The target was a phage adaptor protein from Sphingomonadaceae, possibly a single domain of it.

Target sequence: MAVSISYVMPGTIGDFTDLQRLVARYMDRDDLAADIANFVAIVEAEANRVLRTVNQERKAIWAISSETFSLPPDFRRLRKIHIEGEPDRPLEEISPVAAPMIYDGAQGTPNAYWIEGRVMTLAPPPAEETTFRVTYYVKIEPLTADSPVNWLMEEHPDIYVWGVLREAAAFIRDPEAYSFAEGRFNGAIVQLQQESRNDRHGGGPLVPVGVQQLGGCIRC

Starting minibinder: DLAERLFEEFKKEFRDAILTLFDNGGFEIYGTSPDGTRPFILVNPEGKISRQNFKLSPLKLPQ

In silico complex, binder last:
């Protein structure tokens, strides 16, 4: 019976342990194992800053009565918020410095918000419990020895491989290995960002979207 | 459905309730308690509560 063939292809990176073995072999060192988790954490921090993929999106319903309330524990960044039934009128983010100049503190129907740390504030404060439809980005589930697989490792192991090799190269002060791994890492990030845009737009045209097409502003 | 029914029951006891839907069909609900705790329920795709951090008071929460 060929059951063993269904597991893992040779050379495939599938989890945290595979990543540890790959880094040890690639760097020809056995003294980096304790540092792999730190390298992974650094790579994940960078990925969380730059990636906004469909896999990171959460849809939520918020029933809010307070002016100020705590965000979900895994909240990273708001994508969209609107009052239920009003999808064409999303709430607008404003500066907490600007809010006193615009709102006098009287209760009403919220049309704006701001975030300070892990707390959101609504303006005007809700006069009654208000239901919001929300889409927000969450942090990538950390890859650890105890949680050795996540969606990013499953779909884009090259981000972890080259990101961790970049950090390992920095750790041992090898600038040539660093530069090579960084180039591969950046390429993998760009590829995933392109795939994410295509997923949201249903594979729309390959016409670049950029500020260079706004030449008037460039020539101001 | 189950998420909406549980969310409505949750809102009766806790304010500023947040329902988050997972792609796999599971969900979680968080709220705000006057005593500073953050009550929550995590429900798996099969519809069973997998984690919960508050206890029903015999005198406070409906069954």
């Amino acid at each position: 019976m060929a059951v063993s063939i269904s597991y893992v292809m040779p050379g495939t990176i599938g989890d945290f342990t595979d990543l540890q073995r790959l880094v040890a072999r690639y760097m020809d060192r056995d003294d980096l194992a304790a540092d792999i988790a730190n390298f992974v954490a650094i790579v994940e921090a960078e990925a969380n800053r730059v990636l906004r993929t469909v896999n990171q999106e959460r849809k939520a319903i918020w029933a809010i009565s307070s002016e100020t309330f705590s965000l979900p524990p895994d909240f990273r960044r708001l994508r969209k918020i609107h009052i239920e039934g009003e999808p064409d009128r999303p709430l607008e983010e404003i500066s907490p410095v600007a809010a006193p100049m615009i709102y006098d503190g009287a209760q009403g129907t919220p049309n704006a918000y701001w975030i300070e740390g892990r707390v959101m504030t609504l303006a005007p404060p809700p006069a009654e419990e208000t239901t919001f439809r929300v889409t927000y980005y969450v942090k990538i589930e950390p890859l650890t020895a105890d949680s050795p697989v996540n969606w990013l490792m499953e779909e884009h192991p090259d981000i972890y491989v080259w990101g961790v090799l970049r950090e390992a190269a920095a750790f041992i002060r090898d600038p040539e290995a660093y530069s090579f791994a960084e180039g591969r890492f950046n390429g993998a990030i760009v590829q995933l960002q392109q795939e994410s845009r295509n997923d949201r737009h249903g594979g729309g045209p390959l016409v670049p979207v950029g500020v260079q097409q706004l030449g008037g502003c460039i020539r101001c | 459905d189950l998420a909406e029914r549980l969310f409505e029951e949750f809102k009766k006891e806790f304010r500023d309730a947040i329902l988050t839907l997972f792609d796999n069909g599971g969900f979680e609900i968080y709220g705000t308690s006057p005593d500073g705790t953050r009550p929550f329920i995590l429900v798996n795709p099969e519809g069973k509560i997998s984690r919960q951090n508050f206890k029903l008071s015999p005198l406070k929460l409906p069954q």

All structures and changes in binding described here were predicted by computer, and none was measured.

## Step 1: F40->W

Changing the binder's F40 to tryptophan was predicted to destabilize the complex severely. Neither side chain at this third-strand position made steady contact with the target, yet the binder shifted. Its Y30 gained packing on target P72, while its R38 lost both packing on target S70 and a hydrogen bond to the backbone of target L71. The larger ring may have acted indirectly, by disturbing the binder's fold. The starting sequence remained the working design.

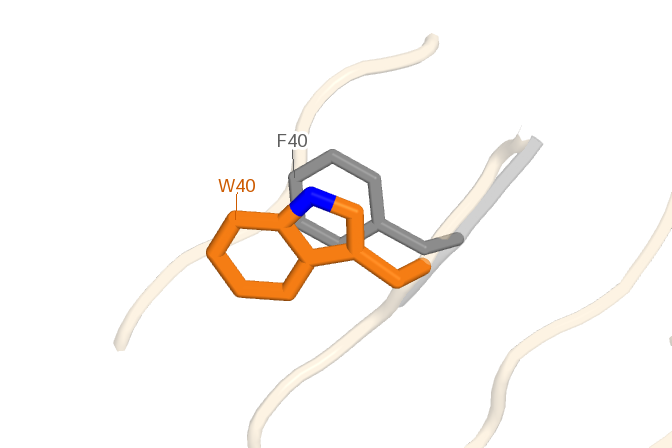
F40->W has no target residue near enough to draw; in the close-ups the old side chain is gray, the new one orange and target residues blue. Each close-up shows one of several predicted models, with close polar atoms joined by dashes; the discussion ignores those that don't recur across predictions.

## Step 2: F7->L

With F7->L, computed binding went down sharply. In the binder's first helix, F7 had rested against target I61 and A63, whereas leucine only grazed I61. Binder R38 also lost its hydrogen bond to the target L71 backbone. Leucine probably lacked the reach and surface to cover this hydrophobic patch, and F7 was kept.

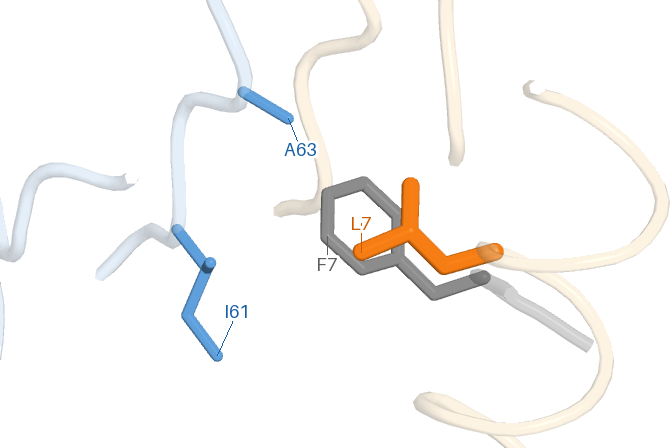
F7->L with target I61 and A63.

## Step 3: F7->Y/D16->I/Y30->V

Predicted affinity fell steeply for F7->Y/D16->I/Y30->V, and the binder could not be placed reliably. All three original residues had touched the target. Binder F7 lay on I61 and A63, and binder Y30 on P73. Binder D16, in a loop, packed against target I64 and F69 and hydrogen-bonded to the target's S65 and S66 backbone and S66 side chain. An isoleucine side chain cannot form such bonds, but the loss could not be assigned to one mutation. None was retained.

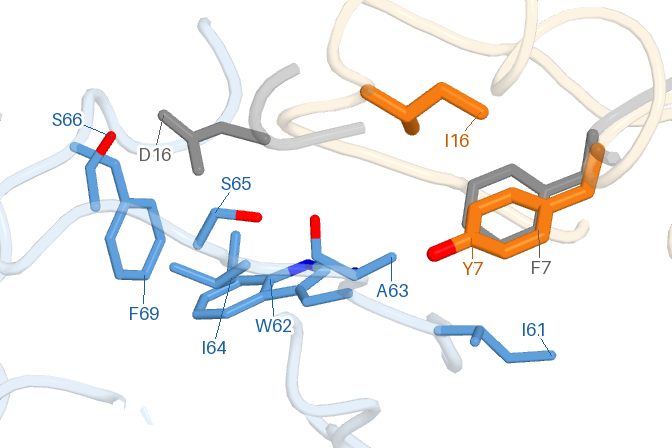
D16->I and F7->Y, with the variant laid onto the earlier pose, near target I61, A63, I64, S65, S66 and F69.

## Step 4: R15->E/L19->K/L21->T

The combination R15->E/L19->K/L21->T was predicted to destabilize the complex greatly, leaving no dependable model of the interface. Binder R15 had hydrogen-bonded to target S66. In the binder's first strand, L19 and L21 had paired backbone to backbone with target I61 and K59, and L19 also packed on I61. The charge reversal or the less hydrophobic strand could each have contributed. The working design did not change.

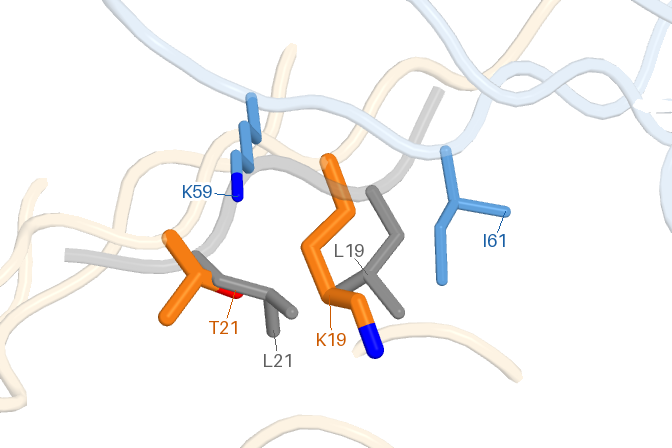
L19->K and L21->T beside target K59 and I61.

## Step 5: K11->R

Computed binding was essentially unchanged by K11->R. From the binder's first helix, lysine had formed a salt bridge with target E129 and packed on target A63. Arginine kept the salt bridge without the packing, suggesting that either positive side chain could serve here. With no clear gain, K11 stayed.

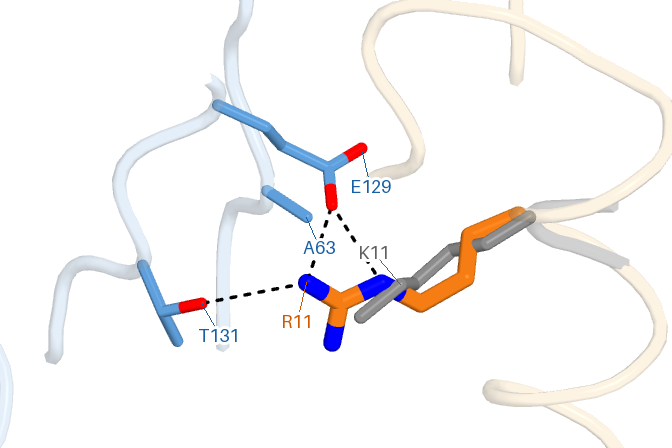
K11->R with target A63, E129 and T131.

## Step 6: D16->E

D16->E caused a large decrease in predicted affinity. Glutamate lost the aspartate's hydrogen bonds to target S65 and S66 and its packing on I64 and F69, lying against target T68 instead.

The binder shifted, and its first strand made new contacts: I18 with target I64, L19 with the target A63 backbone, and T20 with target W62. Meanwhile binder F7 left target I61, K11 left A63, and R15 lost its bond to S66. Since the charge was the same, the extra methylene probably made the side chain too long for this target loop. The mutation was dropped.

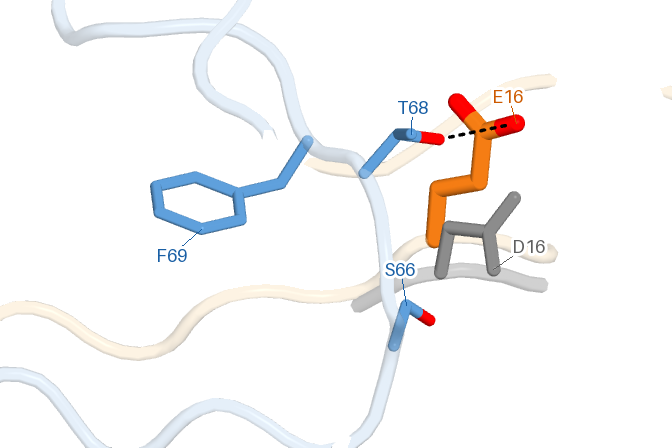
D16->E, with the old binder laid onto the new pose, near target S66, T68 and F69.

## Step 7: D16->L/I18->F/L19->M

Computed binding dropped heavily with D16->L/I18->F/L19->M, and the binder's position became uncertain. Leucine removed the polar group that binder D16 had offered to target S65 and S66. Phenylalanine added bulk where binder I18 had sat on target W62 and P72, and methionine replaced the leucine lying on target I61. Their separate effects could not be told apart, and all were discarded.

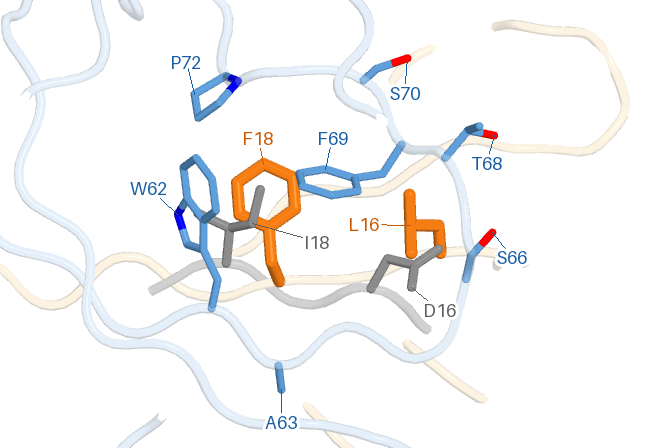
I18->F and D16->L near target W62, S66, F69 and P72.

## Step 8: D16->N/L21->F/Q52->H

D16->N/L21->F/Q52->H was predicted to destabilize the complex. Binder N16 kept the aspartate's contacts, and binder F21 kept the backbone bond to target K59 while adding packing on target I61. Position 52, in the binder's fourth strand, made no lasting target contact as either residue. Elsewhere, binder R15 gained a hydrogen bond to target S65, and binder R38 lost its packing on target S70. These contacts did not clearly explain the decline, and the variant was set aside.

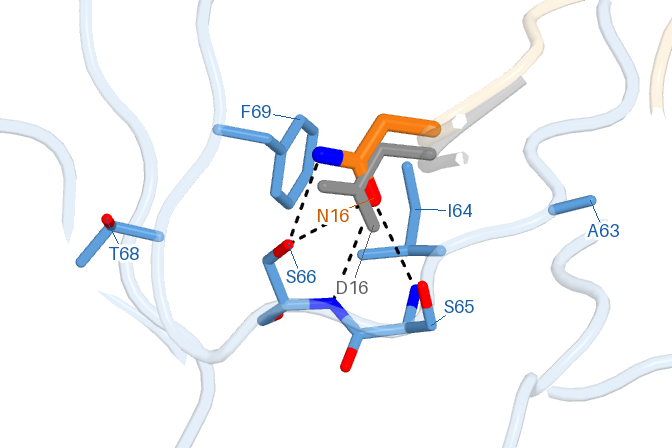
D16->N with target I64, S65, S66 and F69.

## Step 9: L21->V

Predicted affinity decreased sharply with L21->V, which yielded no trustworthy binding arrangement. Binder L21 had contacted the target only through a backbone hydrogen bond to K59, which valine could in principle also make, so the contacts did not account for the result. A shorter, beta-branched side chain may have supported this end of the strand less well. L21 was kept.

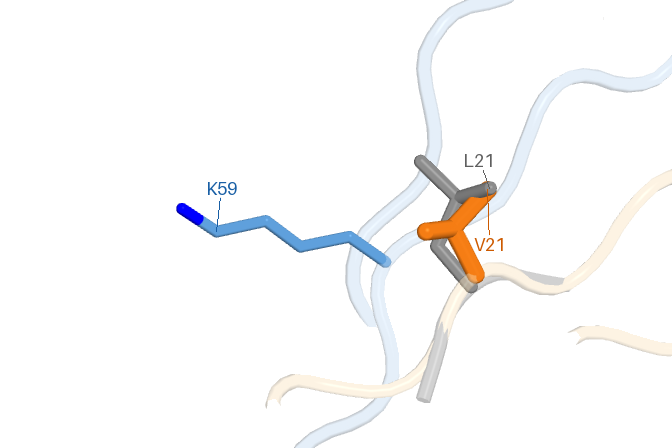
L21->V, with the variant laid onto the earlier pose, beside target K59.

## Step 10: I18->V

For I18->V, computed binding went far down, and the complex could not be modelled with confidence. Isoleucine had extended from the binder's first strand to target W62 and P72. Valine is one carbon shorter and may have been unable to reach both rings. The working design was left as it was.

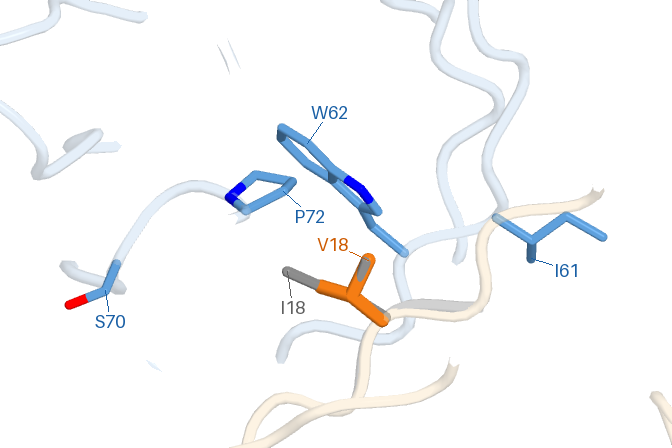
I18->V with target I61, W62, S70 and P72.

## Step 11: K11->R/D16->N/L56->P

Predicted affinity decreased with K11->R/D16->N/L56->P. Binder R11 kept the salt bridge to target E129 and traded packing on A63 for a hydrogen bond to T131. Binder N16 preserved the aspartate's contacts, and binder loop position 56 had no steady target contact before or after. The contacts gave no obvious cause, although D16->N was shared with the decline in step 8. The variant was not carried forward.

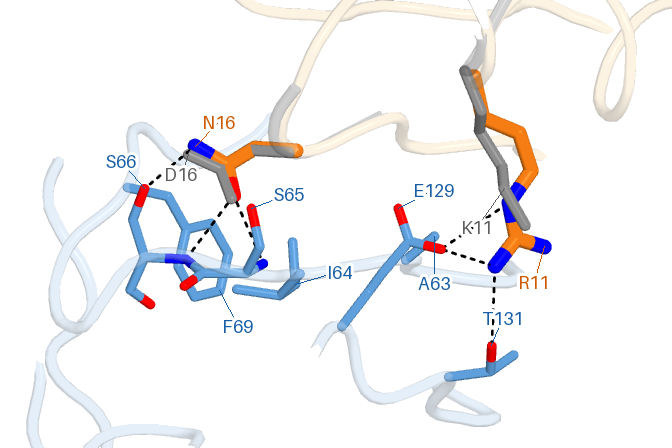
D16->N and K11->R near target A63, S65, S66, E129 and T131.

## Step 12: Y30->P

Y30->P was predicted to destabilize the complex drastically, and no reliable placement of the binder emerged. The tyrosine, in the binder's second strand, had packed on target P73. Proline removed that aromatic surface and also lacks the backbone NH used in strand pairing, so it may have damaged both the contact and the binder's sheet. Y30 stayed.

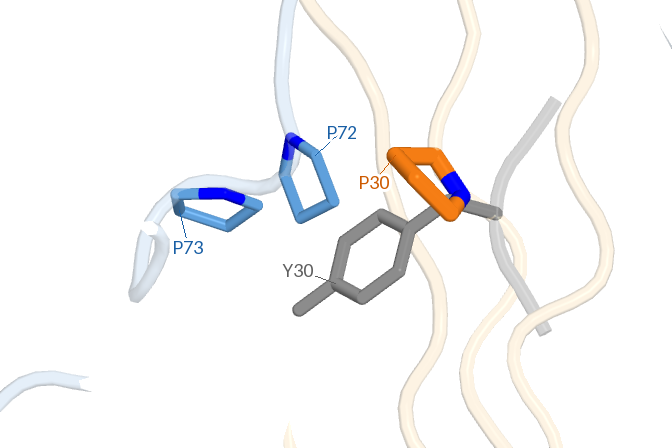
Y30->P with target P72 and P73.

## Step 13: D16->N

With D16->N alone, computed binding went down. Asparagine still hydrogen-bonded to target S65 and S66 and packed on F69, but no longer on I64. A neutral amide generally accepts hydrogen bonds more weakly than a carboxylate, which may explain why similar contacts did less well. This mutation could therefore have accounted for the declines in steps 8 and 11. D16 was retained.

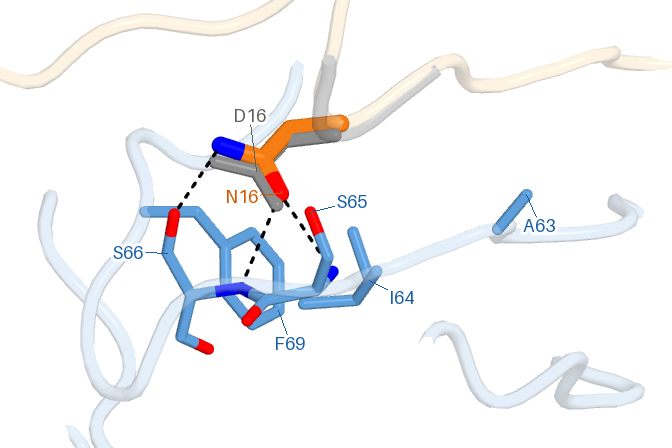
D16->N near target A63, I64, S65, S66 and F69.

## Step 14: A17->V/L21->F/L56->P

A17->V/L21->F/L56->P was predicted to stabilize the complex. Binder V17 kept the backbone pairing with target A63, and valine's preference for strands may have steadied it. Binder F21 kept its bond to target K59 and added packing on target I61, while binder P56 made no steady target contact.

L21->F and L56->P had each appeared before, but only alongside the unfavorable D16->N. None of the three mutations was tested alone, so the gain belonged to the set, which became the new working design.

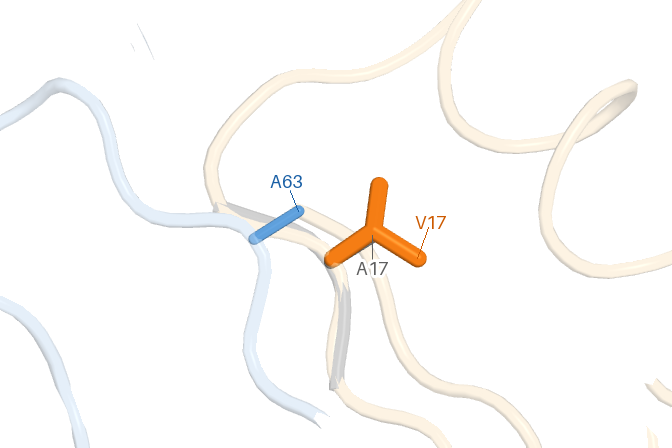
A17->V beside target A63.

## Step 15: L19->R

Predicted affinity decreased greatly when L19->R was added to the new working design. Arginine maintained the backbone bond to target I61 but lost the leucine's packing on it. Binder D16 gained packing on target S66, which did not compensate. A charged side chain probably suited the hydrophobic surroundings of I61 poorly, as lysine may have in step 4. L19 was kept.

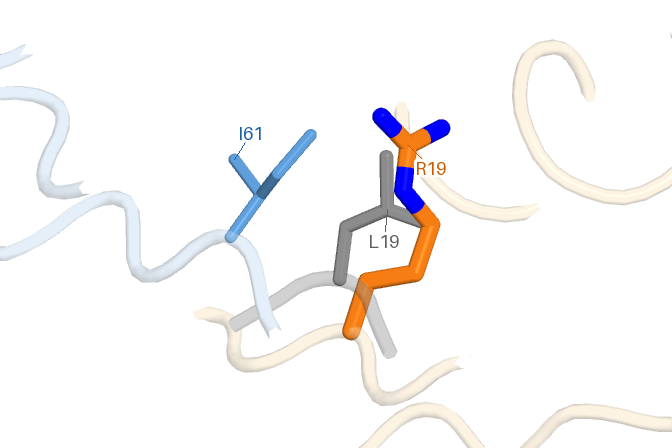
L19->R beside target I61.

## Step 16: F21->Y

F21->Y left computed binding about where it was. Like phenylalanine, the binder's tyrosine paired with the target K59 backbone and packed on target I61. Its hydroxyl found no partner on the target and appeared merely to be tolerated. The working design kept F21.

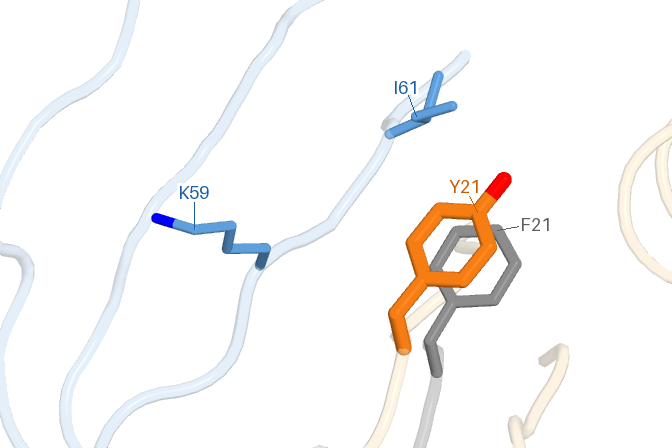
F21->Y with target K59 and I61.

## Step 17: I18->Q

Computed binding went up with I18->Q. The binder's glutamine preserved the packing on target W62 and P72 and added a hydrogen bond to the backbone of target S70, while binder R38 lost a bond to that same backbone. Unlike valine in step 10, glutamine seemed long enough to lie along both rings and still bring its amide to a polar partner. The mutation was carried forward.

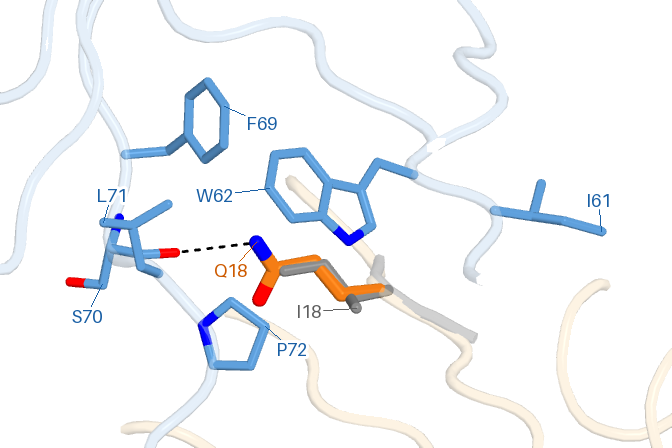
I18->Q with target W62, S70 and P72.

## The resulting design

The best design overall carried A17->V/I18->Q/L21->F/L56->P. It had a confidently modelled interface and higher predicted affinity than the starting binder.

Final sequence: DLAERLFEEFKKEFRDVQLTFFDNGGFEIYGTSPDGTRPFILVNPEGKISRQNFKPSPLKLPQ

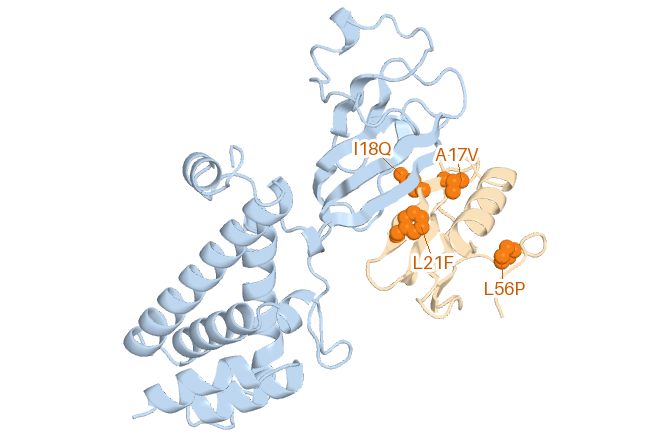
The whole final complex, with the target pale blue, the binder pale orange and the side chains that differ from the start as orange spheres.

## What the target wants from a binder

The predictions favored a binder strand running along the target's own, with binder positions 17, 19 and 21 bonded to the backbone of target A63, I61 and K59. Hydrophobic side chains suited this stretch: valine at 17 as part of the improved set, leucine at 19, and phenylalanine or tyrosine at 21. Binder F7 covered target I61 and A63 from the helix. Between the paired positions, binder 18 did best with glutamine, which combined packing on target W62 and P72 with a bond to the S70 backbone.

At the target's S65 and S66 loop, the predictions favored the short, charged aspartate at binder 16 over every replacement tried. Either lysine or arginine at binder 11 paired with target E129. Binder Y30 on target P73, R38 by target S70 and L71, R15 at target S66, and T20 at target R58 and Y136 completed the modelled interface, although the last three were never varied alone.

The changes to avoid, according to the predictions, were smaller side chains at binder 7, 18 or 21, a longer or neutral residue at 16, a positive charge at 19 and proline at 30. Tryptophan at binder 40 was also strongly disfavored, even though that position had no steady contact with the target.